User: Which surface of the target, a 4-phosphopantetheinyl transferase family protein from Muribaculaceae, is there for this 66-residue minibinder to cover?

Target: MIDTLELAGCRVYLLEFAVGDRCSGQREGEKRAVREIVESVFGDNAVLSHRPDGSPVVEGCNVEISVSHCRGVAAVAVNTDSQRIGIDIEEFRDALKKVAKKYLSPAEMERCTAPCQLLTAWTVKEALYKAAGVSGVNFANGVRLPLPESDTGEVDTPSGVKRFKVMSVDWRGRRLSIAIPCAHSFIP

Starting binder: QEEEETVEDLKDMARLLIALFRRSPLNPEEKEEFKESMEELAEGLKEMGNEEAYEEFERKMKRIFQ

This is the structural model for those sequences.
């Protein structure tokens, strides 16, 4: 059954799927779950494709989507305002600790030490990267977590620093993070 | 059971390192550090006796560095 959340003003659809004992079943399960969500939301004839930068699109639909999956879960976020967004869903794994210096700046490493902090940081940076729509960014230093008193993350791009509102939630033992553009960051 | 968990952990590290490599432009020194990290992971997979994972990993590395 597809579950639905409202997160940062976007609708996020989530579907758990059975993960078999074999690696071959995980990839197929992910593809099937994403297809099921897209067809449920956009219709049985909906076609999911990808832009040259790898970002997903639903053909013929004037919306922005972001897709993420982890073990046993697929997630699709939909933004009807036609602005690029990013989501990421993941569960904690010790690998996040072992490679922390490759995705966190030194200052961020001082703040993010517990498993929950590392998982949030990873999912937030992935969401920010997707929302910014750029390639070749320095992930540790050029994709920045919100400061503790802020909900805004930053991404260095060739056209300047892009800023995004970030929200994170727990969902059935996973961390889900979303990044959306700051529409009017100065005056509401 | 523990060996399976360890292999999965190395696969997770490899996936994360590959994702990071594709996102960040690397100068030659950084590229060598990445290559060394990937080679250490390959060695770990081989030591655990998981030849299928080792061979798959080696193919991905060859594609990335070729």
């Amino acid at each position: 059954m597809i579950d639905t959340l409202e997160l940062a003003g976007c609708r996020v659809y989530l579907l758990e799927f059975a993960v078999g004992d074999r690696c071959s079943g995980q990839r197929e399960g992910e593809k099937r779950a994403v297809r099921e969500i897209v067809e449920s939301v956009f219709g049985d004839n909906a076609v999911l494709s990808h832009r040259p930068d790898g970002s997903p699109v639903v053909e013929g639909c004037n919306v922005e989507i972001s897709v993420s999956h982890c073990r046993g879960v697929a997630a699709v976020a939909v933004n009807t305002d036609s602005q690029r967004i990013g989501i990421d869903i993941e569960e904690f794994r010790d690998a996040l600790k072992k490679v922390a210096k490759k995705y966190l700046s030194p200052a961020e490493m001082e703040r993010c030490t517990a498993p929950c902090q590392l998982l949030t940081a990873w999912t937030v940076k992935e969401a920010l990267y997707k929302a910014a729509g750029v390639s070749g960014v320095n992930f540790a230093n050029g994709v920045r977590l919100p400061l503790p008193e802020s909900d805004t993350g930053e991404v260095d791009t060739p056209s300047g620093v892009k800023r995004f509102k970030v929200m994170s939630v727990d969902w059935r033992g996973r961390r889900l993070s979303i990044a959306i553009p700051c529409a009017h960051s100065f005056i509401p | 059971q523990e060996e399976e968990e360890t292999v999965e952990d190395l696969k997770d590290m490899a996936r994360l390192l590959i994702a990071l490599f594709r996102r960040s432009p690397l100068n030659p020194e950084e590229k060598e550090e990445f290559k060394e990290s990937m080679e250490e992971l390959a060695e770990g997979l081989k030591e655990m006796g998981n030849e299928e994972a080792y061979e798959e990993f080696e193919r991905k590395m060859k594609r990335i560095f070729q």

Expert: A patch of helices and neighbouring loops, with both charged and hydrophobic side chains. The starting binder has no reliably modelled position on the target. Every structure and outcome here is a computed prediction, and none comes from an experiment.

User: Taking that binder as the incumbent, the best so far, does Glu3Ala damage the interface?

Expert: No, predicted binding likely holds. The replacement trims an acid from the binder's first helix, but neither version settles into a definite pose, and the incumbent stays.

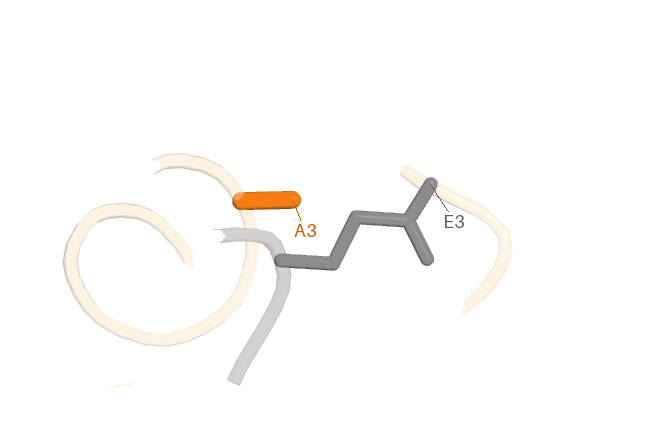
Glu3Ala, with the old side chain gray and the new one orange; target residues, blue in close-ups, are too distant to appear. Here and below, any dashes link polar atoms that lie close in one sampled model; the discussion ignores those that don't recur across predictions.

User: Would the binder bind better or worse after Asp9His?

Expert: Worse, the prediction suggests. A ring replaces a small acid in the first helix, but there are no trustworthy contacts to explain the decline.

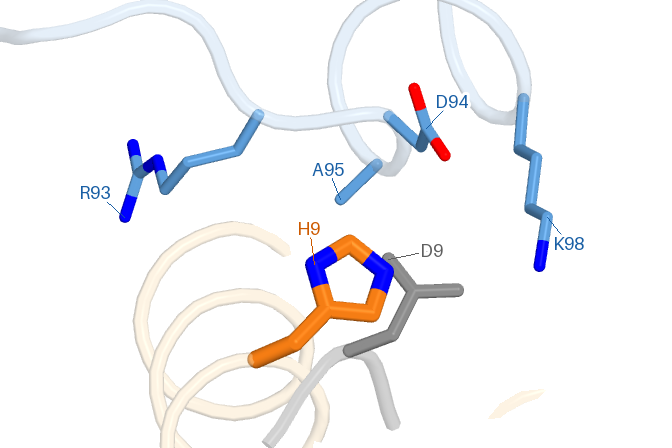
Asp9His beside target Arg93, Asp94, Ala95 and Lys98.

User: Does Asp9Lys+Arg23Val tend to improve or spoil binding?

Expert: It tends to spoil modelled binding. The first helix has one charge reversed and another removed. With the pose still unresolved, neither replacement can be singled out.

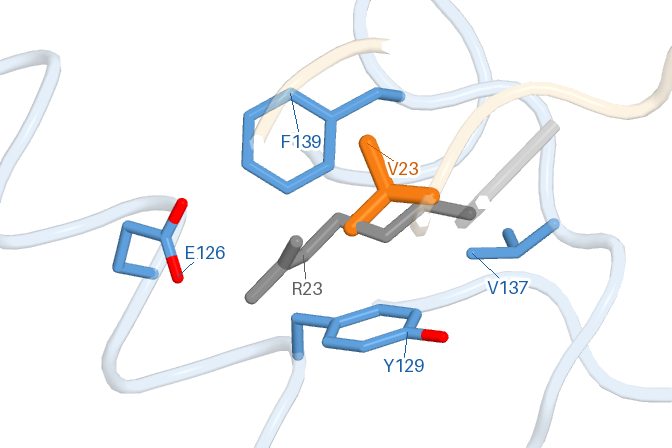
Arg23Val beside target Glu126, Tyr129, Val137 and Phe139.

User: Assess whether Arg15Ile damages binding.

Expert: It doesn't; computed binding is stable. Trading this first-helix charge for a hydrophobic side chain leaves the binder's placement uncertain, and the incumbent stays.

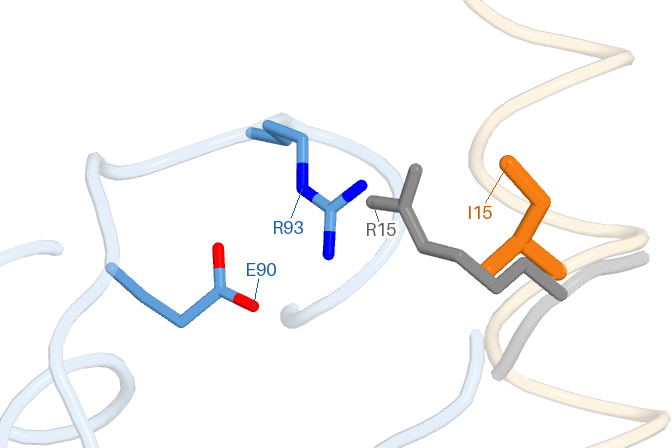
Arg15Ile beside target Glu90 and Arg93.

User: Is Asp9Thr expected to enhance or reduce affinity?

Expert: It is expected to enhance it, and this mutant becomes the incumbent. A credible pose emerges, with binder Thr9 resting against target Lys98. A small, neutral side chain may suit the hydrocarbon stem of that lysine. Removing the acid seems insufficient by itself, since histidine does that too and fares worse.

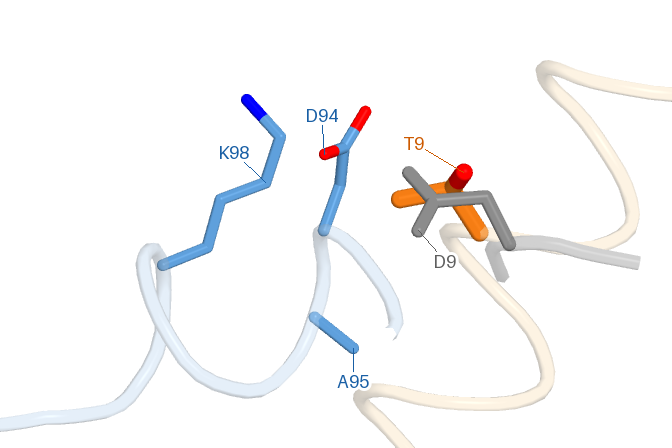
Asp9Thr beside target Asp94, Ala95 and Lys98.

User: With Asp12His+Leu20Glu, would the binder hold on more firmly?

Expert: No, far less firmly, by prediction. In the incumbent's first helix, Asp12 forms a salt bridge with target Arg93, while Leu20 nestles among target Lys102, Tyr103, Trp122 and Phe139. The mutant has no dependable pose. Burying an acid among aromatic rings is probably costly, though losing the salt bridge could also contribute.

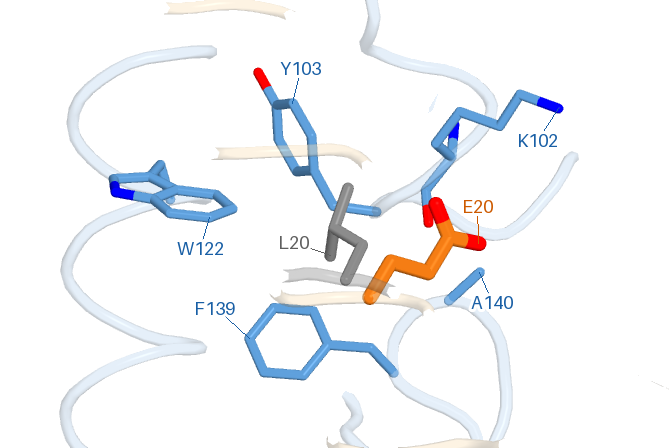
Leu20Glu, overlaid on the earlier design's pose, with target Lys102, Tyr103, Trp122 and Phe139.

User: Does Leu20Ala+Arg23Gln damage the interface?

Expert: Yes, predicted binding suffers badly, and the pose becomes uncertain. Binder Arg23 pairs with target Glu126, lies against Tyr129 and Phe139, and makes backbone hydrogen bonds with Gly136 and Val137. Glutamine lacks its charge, and alanine cannot fill the space of binder Leu20. Either loss may matter.

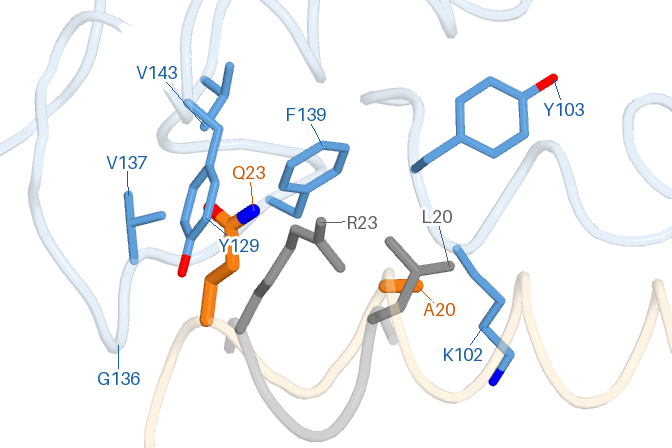
Leu20Ala+Arg23Gln, overlaid on the earlier design's pose, with target Lys102, Tyr103, Tyr129 and Phe139.

User: Is binding better or worse after Arg23Ile+Pro28Glu?

Expert: Worse, apparently, and the prediction no longer places the binder clearly. Isoleucine cannot keep the salt bridge to target Glu126. Pro28, in the binder's second helix, has no lasting target contact, so suspicion falls on position 23, although this pair cannot establish that.

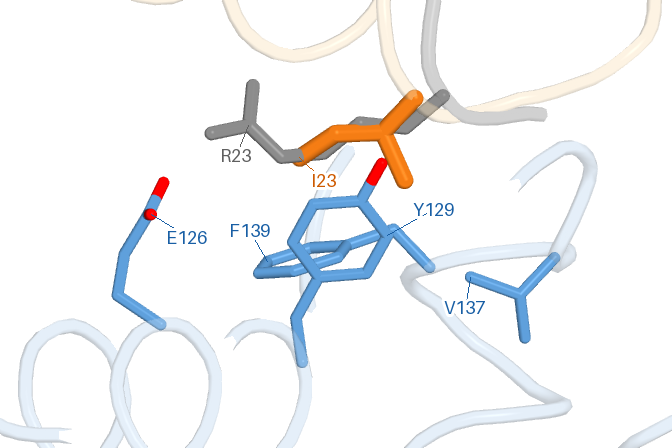
Arg23Ile beside target Glu126, Tyr129, Val137 and Phe139.

User: Does Ser37Tyr tend to improve or spoil binding?

Expert: It seems to do neither in the model. This second-helix serine only grazes target Lys102, and tyrosine merely brushes target Lys98 and Val99. The added bulk finds little to grip and is not kept.

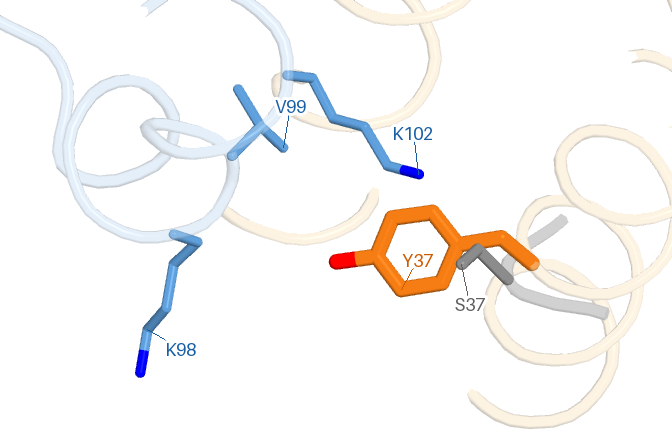
Ser37Tyr beside target Lys98, Val99 and Lys102.

User: Assess whether Arg23Ile alone damages binding.

Expert: It does; computed binding suffers. The pose again becomes unreliable, even with binder Pro28 intact. This incumbent appears to depend on the arginine, perhaps because its bridge to target Glu126 anchors that end of the helix.

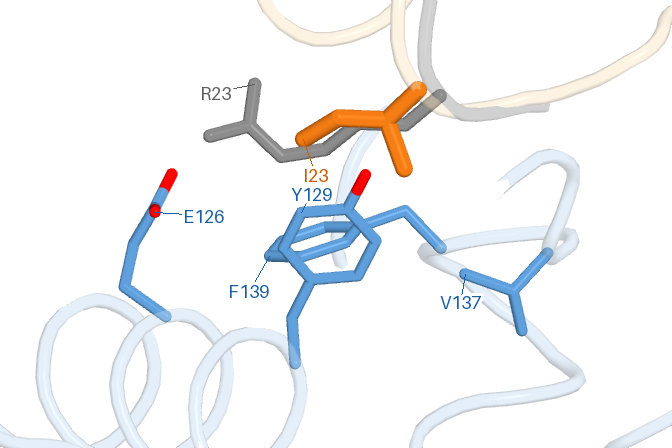
Arg23Ile with target Glu126, Tyr129, Val137 and Phe139.

User: Is Arg15Asn+Pro25Thr expected to enhance or reduce affinity?

Expert: It is expected to enhance it greatly, making this mutant the incumbent. Binder Arg15 sits near the like charge of target Arg93, whereas asparagine makes no persistent contact, plausibly relieving repulsion. In the binder's loop, Pro25 leans on target Gly136 and Val137. Threonine still meets Gly136 and, through its backbone, hydrogen-bonds to target Val137 and Asn138. Unlike proline, it has a backbone NH to donate.

Elsewhere, binder Asp12 gains contact with target Ala95, binder Phe34 meets target Lys102, and binder Glu30 hydrogen-bonds to target Asn138. Binder Arg23 loses its backbone bonds to target Gly136 and Val137, and binder Ser24 its bond to that valine. The credit cannot be divided between the two replacements.

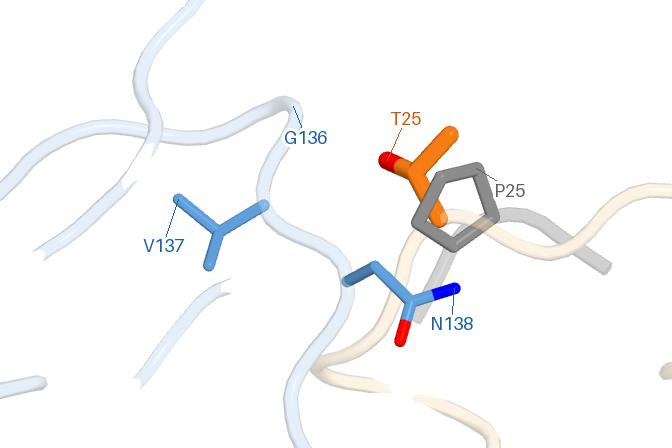
Pro25Thr beside target Gly136, Val137 and Asn138.

User: With Ala19Tyr, would the binder hold on more firmly?

Expert: Yes, more firmly, as modelled, and this becomes the incumbent. The first-helix alanine makes no consistent contact, but tyrosine reaches target Trp122 and Glu126, packing against both and hydrogen-bonding to the acid. A ring with a polar tip seems well matched to this mixed surface. The backbone of binder Arg23 also gains a hydrogen bond to target Tyr129.

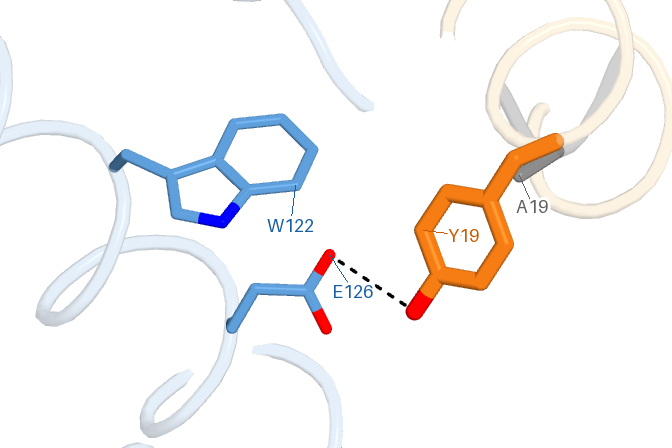
Ala19Tyr beside target Trp122 and Glu126.

User: Does Arg23Ile+Pro28Glu damage this incumbent's interface?

Expert: No, predicted binding likely holds. Isoleucine gives up the salt bridge to target Glu126 and the hydrogen bond to Tyr129, but lies against target Tyr129 and Phe139. Binder position 28 remains disengaged. The pair is not kept, yet its earlier penalty is gone, possibly because binder Tyr19 and Thr25 now secure this region.

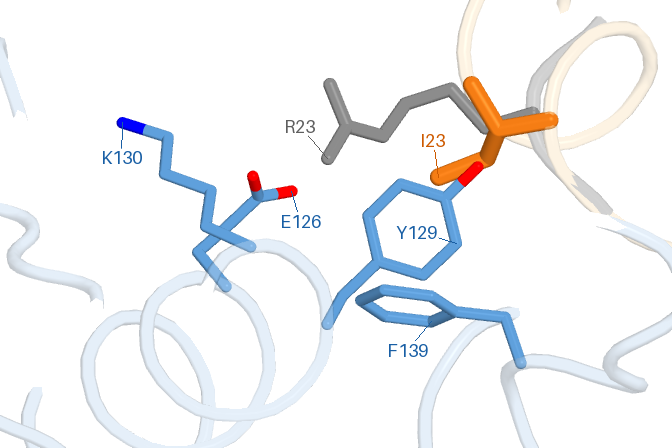
Arg23Ile beside target Glu126, Tyr129, Lys130 and Phe139.

User: Would the binder bind better or worse after Glu30Asp?

Expert: Worse, according to the prediction. Glu30 reaches from the binder's second helix to hydrogen-bond with target Asn138, which aspartate scarcely meets. Binder Thr25 also loses its bond to that asparagine. The charge is unchanged, so the shorter reach is the likely cause.

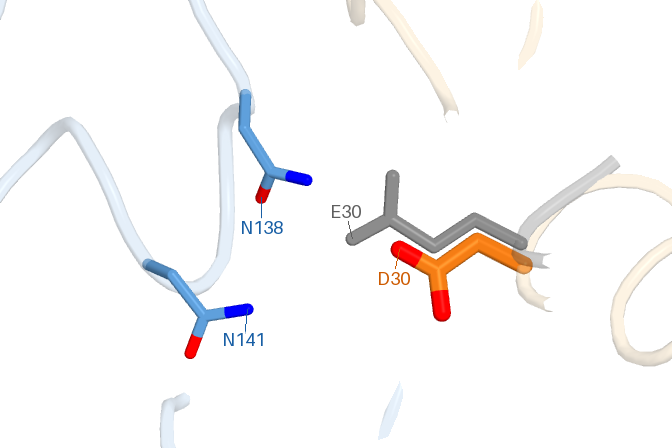
Glu30Asp beside target Asn138 and Asn141.

User: Does Arg23Ile alone now tend to improve or spoil binding?

Expert: It seems to do neither to computed binding, so arginine stays. Hydrophobic contact with target Tyr129 and Phe139 again appears to offset the lost polar bonds. The cost of a replacement can depend on the rest of the binder.

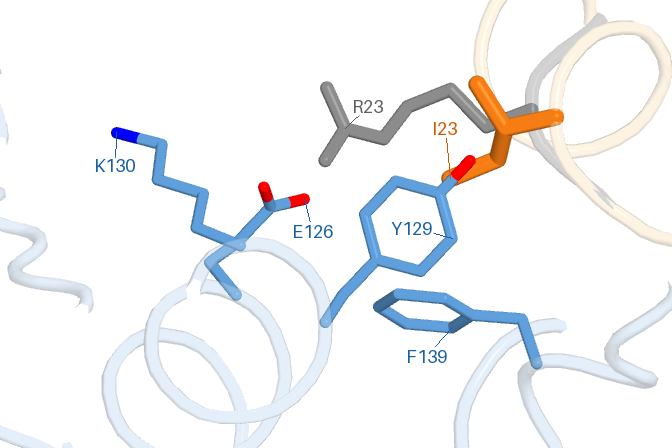
Arg23Ile with target Glu126, Tyr129, Lys130 and Phe139.

User: Assess whether Glu33Asp damages binding.

Expert: It doesn't; modelled binding is stable. In the binder's second helix, a backbone hydrogen bond to target Lys102 gives way to salt bridges with target Lys101 and Lys102. These may add little because water competes for such charges. The incumbent stays.

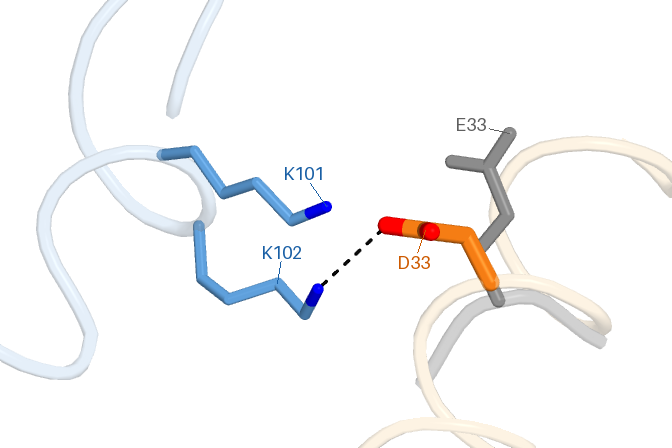
Glu33Asp beside target Lys101 and Lys102.

User: Is Glu5Tyr expected to enhance or reduce affinity?

Expert: It is expected to do neither. Glu5, early in the binder's first helix, has no regular target partner, while tyrosine settles against target Lys98. The extra contact brings no evident benefit, and the replacement is dropped.

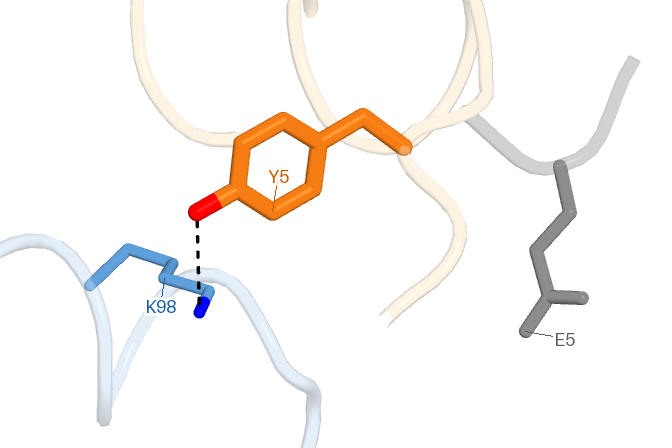
Glu5Tyr beside target Lys98, with the old binder overlaid on the new pose.

User: With Met13Gly+Glu30Tyr, would the binder hold on more firmly?

Expert: No, much less firmly, by prediction. Binder Met13 covers target Ala95, Lys98 and Val99, whereas glycine hardly reaches Ala95 and Val99 and may also loosen the first helix. Binder Tyr30 keeps a hydrogen bond to target Asn138 and packs against it, but nearby contacts shift. Binder Ser24 loses its hold on target Phe139, and binder Thr25 its packing with target Gly136, although binder Arg23 regains a backbone bond to that glycine. Losing methionine is a plausible cause, but the tyrosine may share the blame.

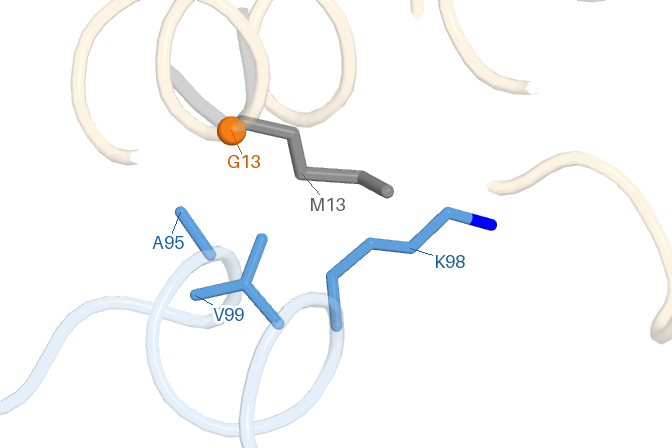
Met13Gly beside target Ala95, Lys98 and Val99.

User: Which design is best overall?

Expert: The one carrying Asp9Thr+Arg15Asn+Ala19Tyr+Pro25Thr. It is predicted to bind far better than the start, with a confidently modelled interface.

Final binder: QEEEETVETLKDMANLLIYLFRRSTLNPEEKEEFKESMEELAEGLKEMGNEEAYEEFERKMKRIFQ

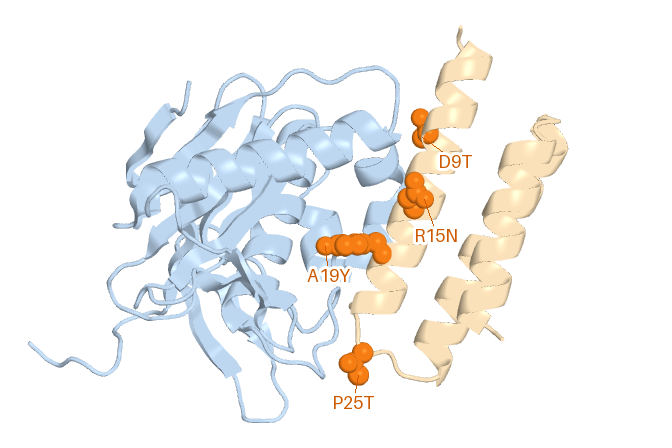
The whole final complex, with the target pale blue, the binder pale orange and side chains that differ from the start as orange spheres.

User: What does this target want from a binder?

Expert: The predictions favor a hydrophobic helix face, with binder Met13, Leu16, Leu17 and Leu20 covering the patch around target Ala95, Val99, Tyr103, Trp122 and Phe139. Beside it, they favor a small neutral residue at binder position 9, an acid at 12 for target Arg93, and tyrosine at 19 for target Trp122 and Glu126. An uncharged residue at 15 and a loop residue at 25 whose backbone can bond to the target's loop are favored as a pair. Binder position 30 appears to need glutamate's reach to target Asn138, while 23 accepts arginine or isoleucine once the surrounding contacts are in place.

The predictions argue against histidine at binder position 9 and a shorter acid at 30. Less certainly, since the evidence comes from paired replacements, they discourage shrinking Met13 or Leu20, putting an acid at 20, and placing a positive charge near target Arg93.